Researcher: The target is cobalamin adenosyltransferase from candidate-phyla bacteria, and the site is a patch of helices and loops rich in aromatic side chains.

Target sequence: MKEKVDYSKIKKALEASEKKAAELGIAVSTAIVDQYGDLVGFSRMEGAIKISPKFAISKAYTAGTIGMATADMAAYAGEGKPYQGMTDLFGGELTVIAGGLPVKDGNKLVGGVGVGGSSDVSQDVECAQAALAVLS

Starting 70-residue minibinder: SFPMFDPNKPPTPAQTVEQLRALRRLAFEHGGQSRVEAFANSDFARKKREAVESSPDATEEDRRRLREIF

Modelled complex:
Amino acid sequence: MKEKVDYSKIKKALEASEKKAAELGIAVSTAIVDQYGDLVGFSRMEGAIKISPKFAISKAYTAGTIGMATADMAAYAGEGKPYQGMTDLFGGELTVIAGGLPVKDGNKLVGGVGVGGSSDVSQDVECAQAALAVLS
Amino acid sequence: SFPMFDPNKPPTPAQTVEQLRALRRLAFEHGGQSRVEAFANSDFARKKREAVESSPDATEEDRRRLREIF
Repeated sequence: MKEKVDYSKIKKALEASEKKAAELGIAVSTAIVDQYGDLVGFSRMEGAIKISPKFAISKAYTAGTIGMATADMAAYAGEGKPYQGMTDLFGGELTVIAGGLPVKDGNKLVGGVGVGGSSDVSQDVECAQAALAVLS
Repeated sequence: SFPMFDPNKPPTPAQTVEQLRALRRLAFEHGGQSRVEAFANSDFARKKREAVESSPDATEEDRRRLREIF
């Protein structure tokens, strides 16, 4: 994804996440944020669980502003870790639950993608990876 | 960029100051001055501030930078 948002790429990225979810037999919500952390794309598949939109948005925002996959954040936020308690700082908008991936252009953080909907968060990551491949 | 230290080692005073600075910046970007004040008054920020203030390894530069954050 470039510094400027390309809407056609956003739509294709959302579709890629949904296609992966269908292949996995799950239904997800997918969120994409830009370089400012603002939501620029969102989809919710029919059947995606009630909380999945909120998780998708939180995961996208976290990865898009911190610049790290949310799965990797867990190593920093646990008991005794340098960022213990950080998820309480911003009213629940930050999460360390897997399924959020940063979007980079070279070394520059330009956004984030997040997926929520599976009880197996590795499937959320697979869907986010499918979207990321389009945005890269 | 957002500081990512070795999560298995205690952060140094300089690393803690950098962490606090990055989180303050994120708080401002997230919700302006009112979010910065909430961050400054949080248990997270208080504990980190106290750790730097009580550390024999903190330099005067570390303490000066800490004061600039708060």

Modeller: The structures and binding outcomes we discuss are all computed, not measured. Each round edits the incumbent, the best binder so far.

Researcher: Is E29R+K47R a stronger or weaker binder than the start?

Modeller: Stronger, by prediction, so both edits carry forward. Neither old residue holds a steady contact. Now binder Arg29 rests against target Tyr36, and binder Arg47 hydrogen-bonds to the backbone of target Gln84. Arginine's reach may help at either position.

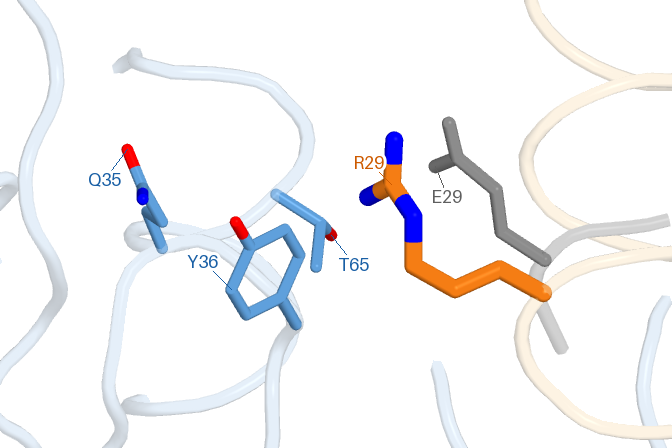
E29R near target Gln35, Tyr36 and Thr65, with the old side chain gray, the new orange and target residues blue. Only one of the repeated predictions is pictured each time, with dashes for its possible hydrogen bonds; the text follows the consensus of the predictions, so the two can differ.

Researcher: Can F2M+R35K be regarded as beneficial?

Modeller: No, it is predicted to be inconsequential, and the incumbent stays. Binder Met2 keeps phenylalanine's contacts with target Ile66 and Tyr83. Binder Lys35 gives up touching target Phe90 and salt-bridging to Glu93, suggesting those interactions are dispensable.

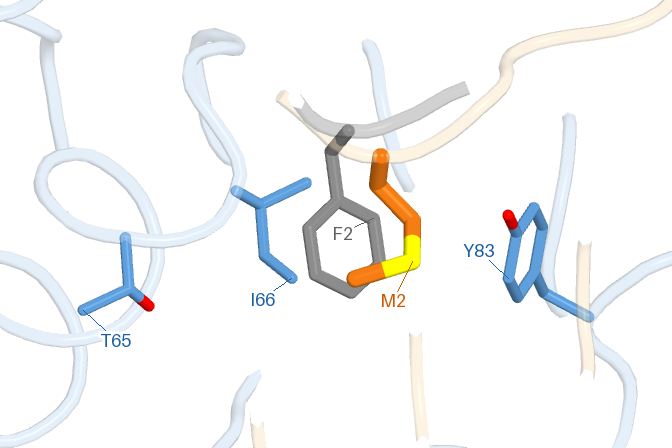
F2M near target Thr65, Ile66 and Tyr83.

Researcher: Up, down, or flat: binding after F2N?

Modeller: Far down, as modelled. Binder Phe2 lies in a loop against target Ile66 and Tyr83, whereas the variant cannot be reliably placed. Small, polar asparagine probably cannot cover that greasy patch.

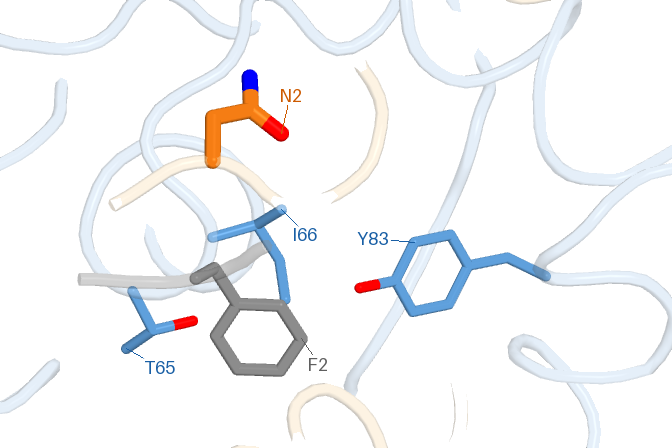
F2N overlaid on the earlier pose, near target Thr65, Ile66 and Tyr83.

Researcher: Does L23K improve binding?

Modeller: No, a large predicted regression. Leu23, in the binder's first helix, touches target Leu89; with lysine, the docking is uncertain. Burying a charge among hydrophobic residues is the likely cost.

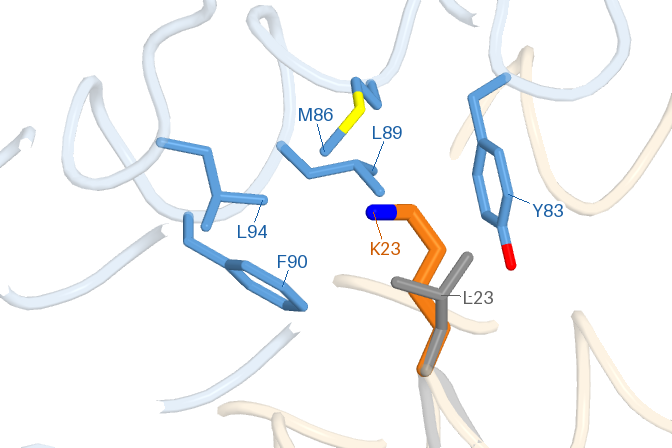
L23K overlaid on the earlier pose, near target Tyr83, Met86, Leu89, Phe90 and Leu94.

Researcher: Is P7E+R47G a gain, a loss, or neutral?

Modeller: A predicted loss. Binder Glu7 keeps proline's contact with target Tyr76 and adds Ala75, but binder Gly47 drops the bond to target Gln84. Glycine may also loosen the binder's third helix, though neither edit is isolated.

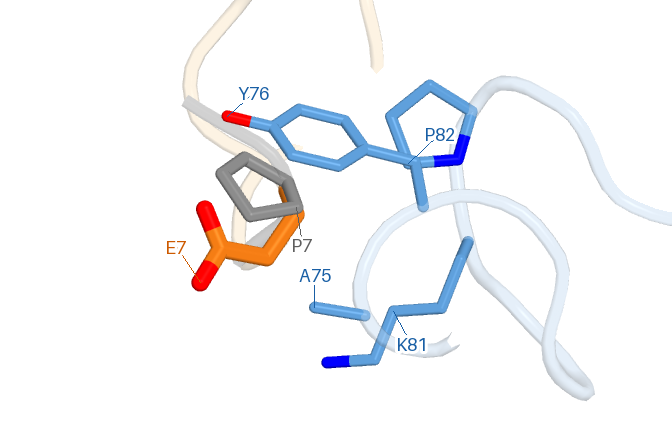
P7E near target Ala75, Tyr76, Lys81 and Pro82.

Researcher: Is F2Y stronger or weaker than the incumbent?

Modeller: Weaker, in the prediction. Binder Tyr2 meets target Ile66 and Tyr83 just as phenylalanine does, so the contacts don't explain it. Perhaps the hydroxyl sits poorly in nonpolar surroundings.

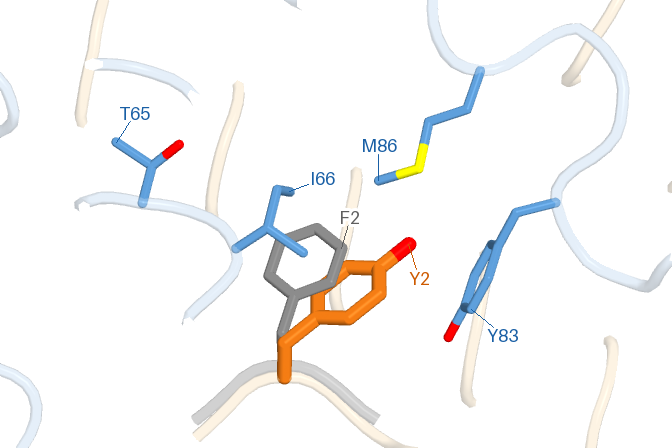
F2Y near target Thr65, Ile66, Tyr83 and Met86.

Researcher: Is R35Y beneficial for engaging the target?

Modeller: No, computed binding is about unchanged. Tyr35, in the binder's second helix, still leans on target Phe90 without the salt bridge to Glu93, which again looks dispensable.

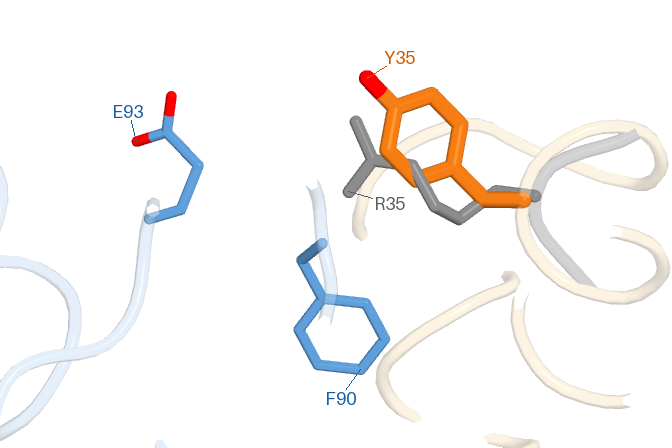
R35Y near target Phe90 and Glu93.

Researcher: Up, down, or flat after F39E?

Modeller: Flat, by prediction, so it is not kept. Binder Glu39 retains the contact with target Leu89 and adds a hydrogen bond to Phe90's backbone. Contacts elsewhere come and go, including a lost bond from binder Phe5 to target Tyr76, so the changes may cancel.

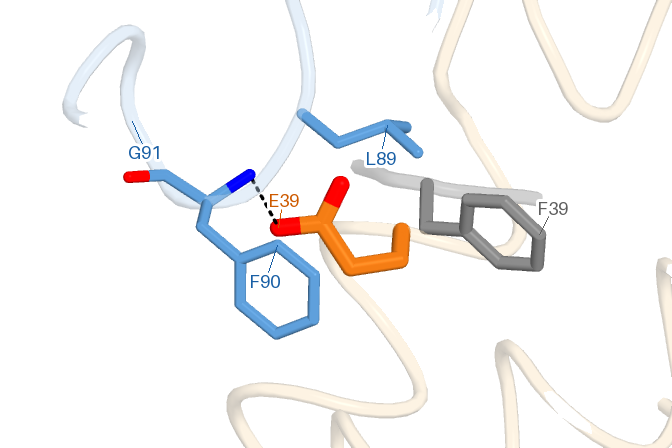
F39E near target Leu89, Phe90 and Gly91.

Researcher: Does L23R+R47L represent an improvement?

Modeller: No, a large modelled regression. No dependable arrangement replaces the one where binder Leu23 touches target Leu89 and binder Arg47 bonds to target Gln84. Charge at position 23 is suspect, as with lysine, but either edit could contribute.

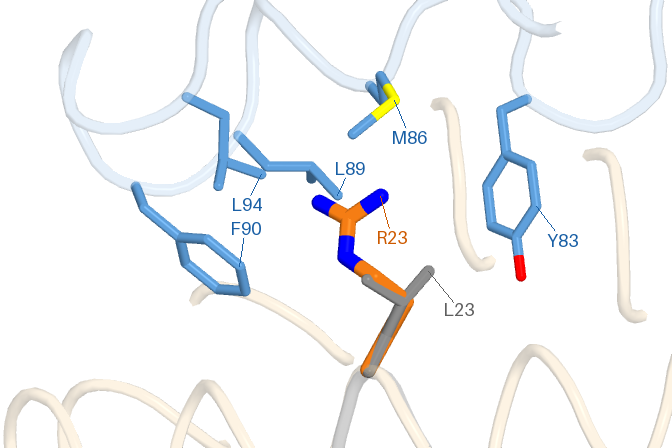
L23R overlaid on the earlier pose, near target Tyr83, Met86, Leu89, Phe90 and Leu94.

Researcher: Gain, loss, or neutral for Q19W+L23W?

Modeller: A computed loss. Binder Trp23 reaches beyond target Leu89 to Ile66, Met86, Phe90 and Leu94. Binder Trp19 stays against target Tyr83 but forfeits glutamine's hydrogen bond to the Pro82 backbone. That missing bond, or crowding, may outweigh the wider contact.

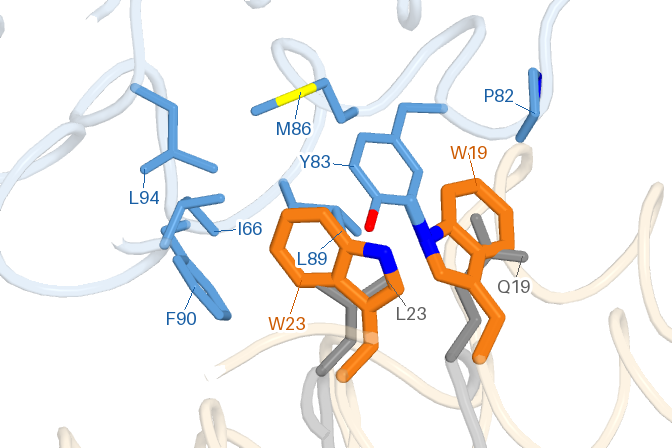
Q19W+L23W near target Ile66, Pro82, Tyr83, Met86, Leu89, Phe90 and Leu94.

Researcher: Is L23Y+R47Y stronger or weaker?

Modeller: Much weaker, as predicted. The incumbent's contacts with target Leu89 and Gln84 give way to an uncertain placement. Burying a hydroxyl at binder position 23 could be costly, as could removing Arg47.

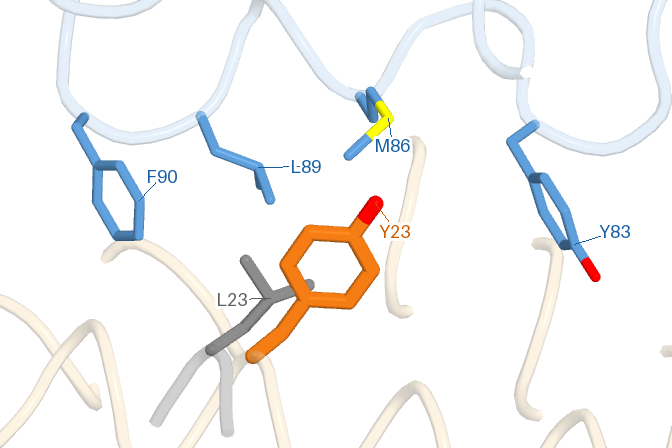
L23Y near target Tyr83, Met86, Leu89 and Phe90.

Researcher: Can F5Q be considered beneficial?

Modeller: No, it is predicted to be detrimental. Binder Phe5 touches target Pro82 and makes a backbone hydrogen bond with target Tyr76. Glutamine leaves the binding mode unresolved, suggesting the ring helps seat this loop.

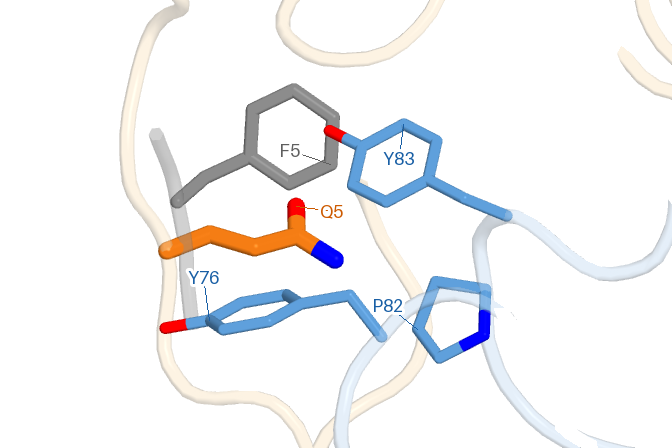
F5Q near target Tyr76, Pro82 and Tyr83.

Researcher: Up, down, or flat after P3L+P7K?

Modeller: Down, as computed. Binder Pro3 makes a backbone hydrogen bond with target Tyr83, and binder Pro7 touches target Tyr76; the variant has no trustworthy placement. The prolines may stiffen the loop, but their roles aren't separated.

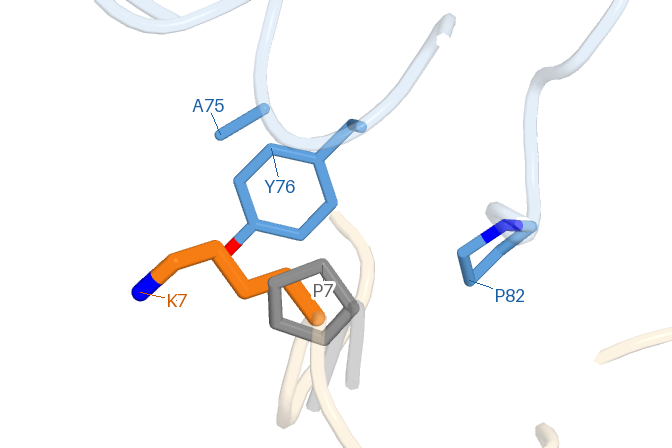
P7K near target Ala75, Tyr76 and Pro82.

Researcher: Does R35E improve binding?

Modeller: Yes, a predicted improvement, and it joins the incumbent. Binder Glu35 stays against target Phe90 and loses the salt bridge to Glu93. Binder Leu23 now touches Phe90 too, and binder His30 hydrogen-bonds to that residue's backbone. The benefit may come from these neighbours settling closer.

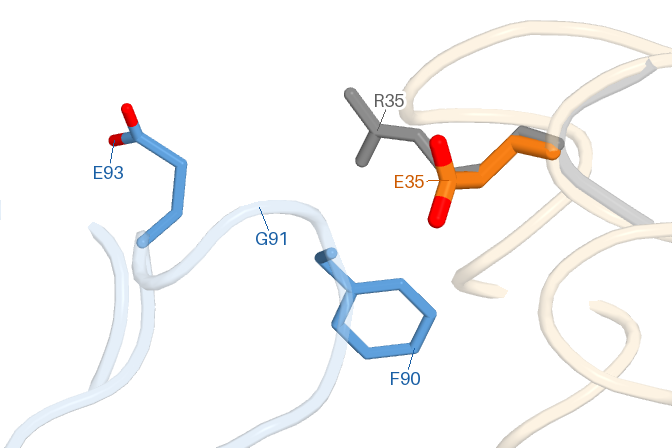
R35E near target Phe90, Gly91 and Glu93.

Researcher: How would you label L23F: gain, loss, or neutral?

Modeller: A modelled gain, carried forward. Binder Phe23 keeps target Leu89 and Phe90 and adds Ile66 and Tyr83, although binder Met4 loses target Met73, Tyr76 and Tyr83. A wholly nonpolar ring seems to fill this hydrophobic hollow better than leucine.

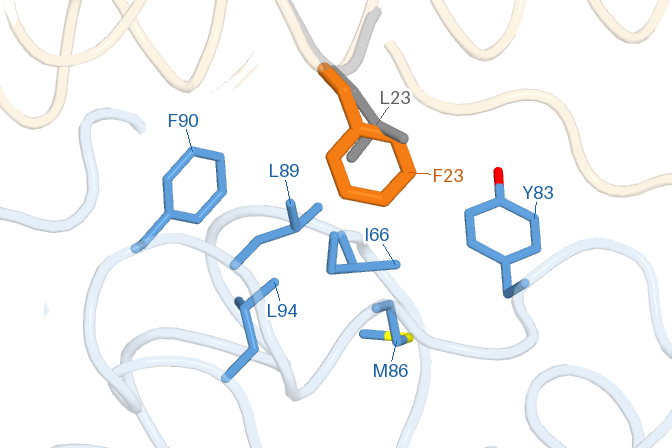
L23F near target Ile66, Tyr83, Met86, Leu89, Phe90 and Leu94.

Researcher: Is T16N stronger or weaker?

Modeller: Stronger, by prediction, and it becomes the incumbent. Neither residue at this first-helix position steadily touches the target, so the effect is presumably indirect. The binder's loop contacts shift: Phe5 gains target Tyr76 and Tyr83, and Pro7 a backbone bond with target Lys81, while binder Pro3, Met4 and Asn8 lose contacts.

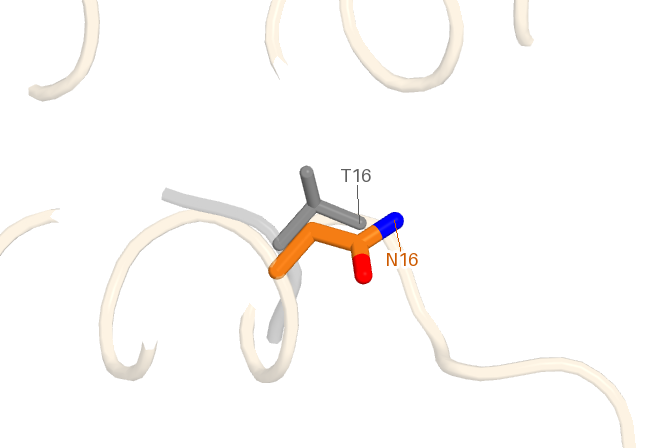
T16N, with no target residue close enough to draw.

Researcher: Is A27M+R29W beneficial?

Modeller: No, detrimental in the prediction. Binder Met27 adds target Leu89 to alanine's Phe90 contact, and binder Trp29 keeps target Tyr36. But binder Phe23 loses target Phe90, and binder His30 loses target Glu93. The added bulk may displace these neighbours.

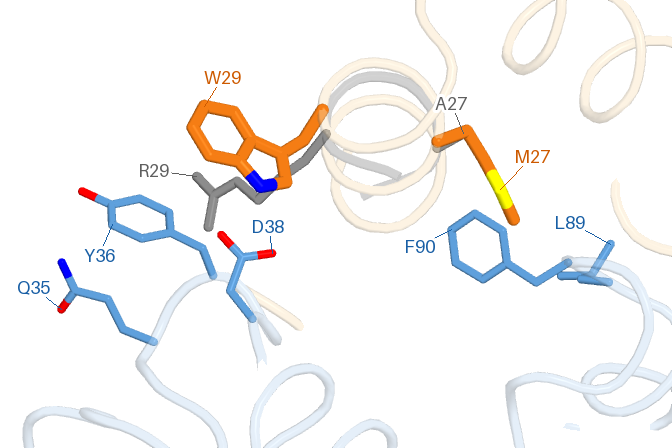
A27M+R29W near target Gln35, Tyr36, Asp38, Leu89 and Phe90.

Researcher: Up, down, or flat after H30L?

Modeller: Down, as modelled. Binder Leu30 still touches target Phe90 but lacks histidine's hydrogen bond to target Tyr61 and contact with Glu93. The binder's loop contacts also rearrange. This spot appears to need a polar group.

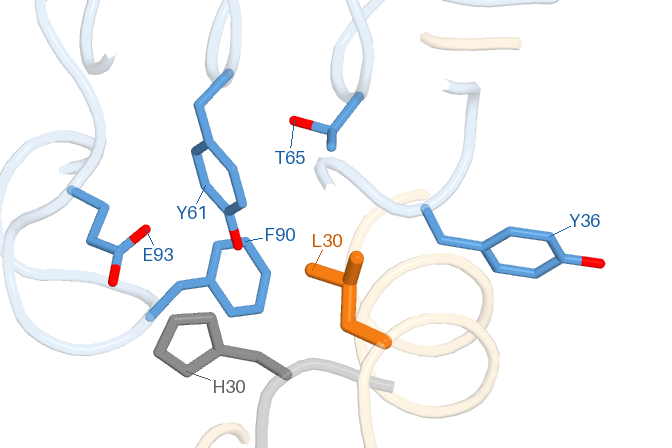
H30L near target Tyr36, Tyr61, Thr65, Phe90 and Glu93.

Researcher: Does K48L+D57E represent an improvement?

Modeller: No, a large predicted regression. Binder Lys48, in the third helix, hydrogen-bonds to the backbone of target Pro82, which leucine only grazes; binder Gln19 loses its bond there too. Binder position 57 has no steady contact either way, making K48L the likelier cause, though unproven.

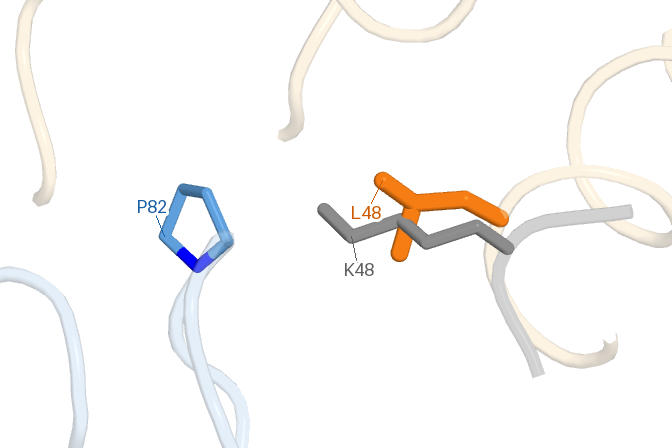
K48L near target Pro82.

Researcher: Which design is best overall?

Modeller: The one carrying T16N+L23F+E29R+R35E+K47R, predicted to bind far better than the start, with a confidently modelled interface.

Final sequence: SFPMFDPNKPPTPAQNVEQLRAFRRLAFRHGGQSEVEAFANSDFARRKREAVESSPDATEEDRRRLREIF

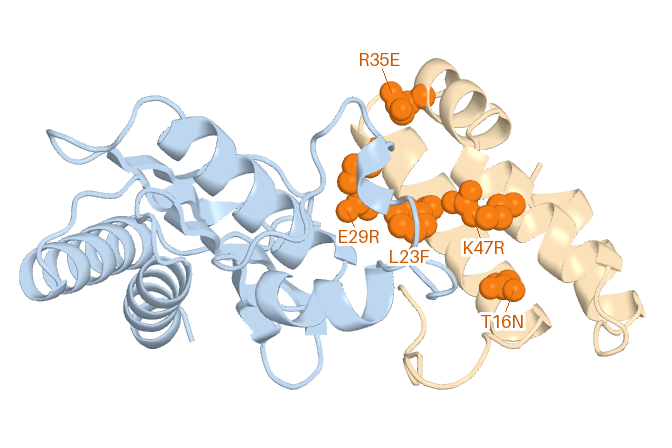
The final complex, with the target pale blue, the binder pale orange and side chains that differ from the start as orange spheres.

Researcher: What does this target want from a binder?

Modeller: The predictions favor nonpolar cover over target Ile66, Tyr83, Leu89 and Phe90. On the binder, that means phenylalanine at 23, phenylalanine or perhaps methionine at 2, and the ring of Phe5, with Phe44 also making broad, untested contact.

Around that core, they favor hydrogen-bonding side chains: binder His30 to target Tyr61, binder Gln19 and Lys48 to the target's Pro82 backbone, and binder Arg47 to its Gln84 backbone. Support for positions 19, 47 and 48 comes only from paired edits, as it does for binder Arg29 against target Tyr36. Binder Glu35 and Asn16 are favored too, apparently indirectly.

They disfavor polar groups at binder positions 2, 5 and 23, especially positive charge at 23. Less certainly, they disfavor replacing the prolines at 3 and 7, adding bulk at 27 and 29, and trading the surrounding hydrogen bonds for more hydrophobic contact.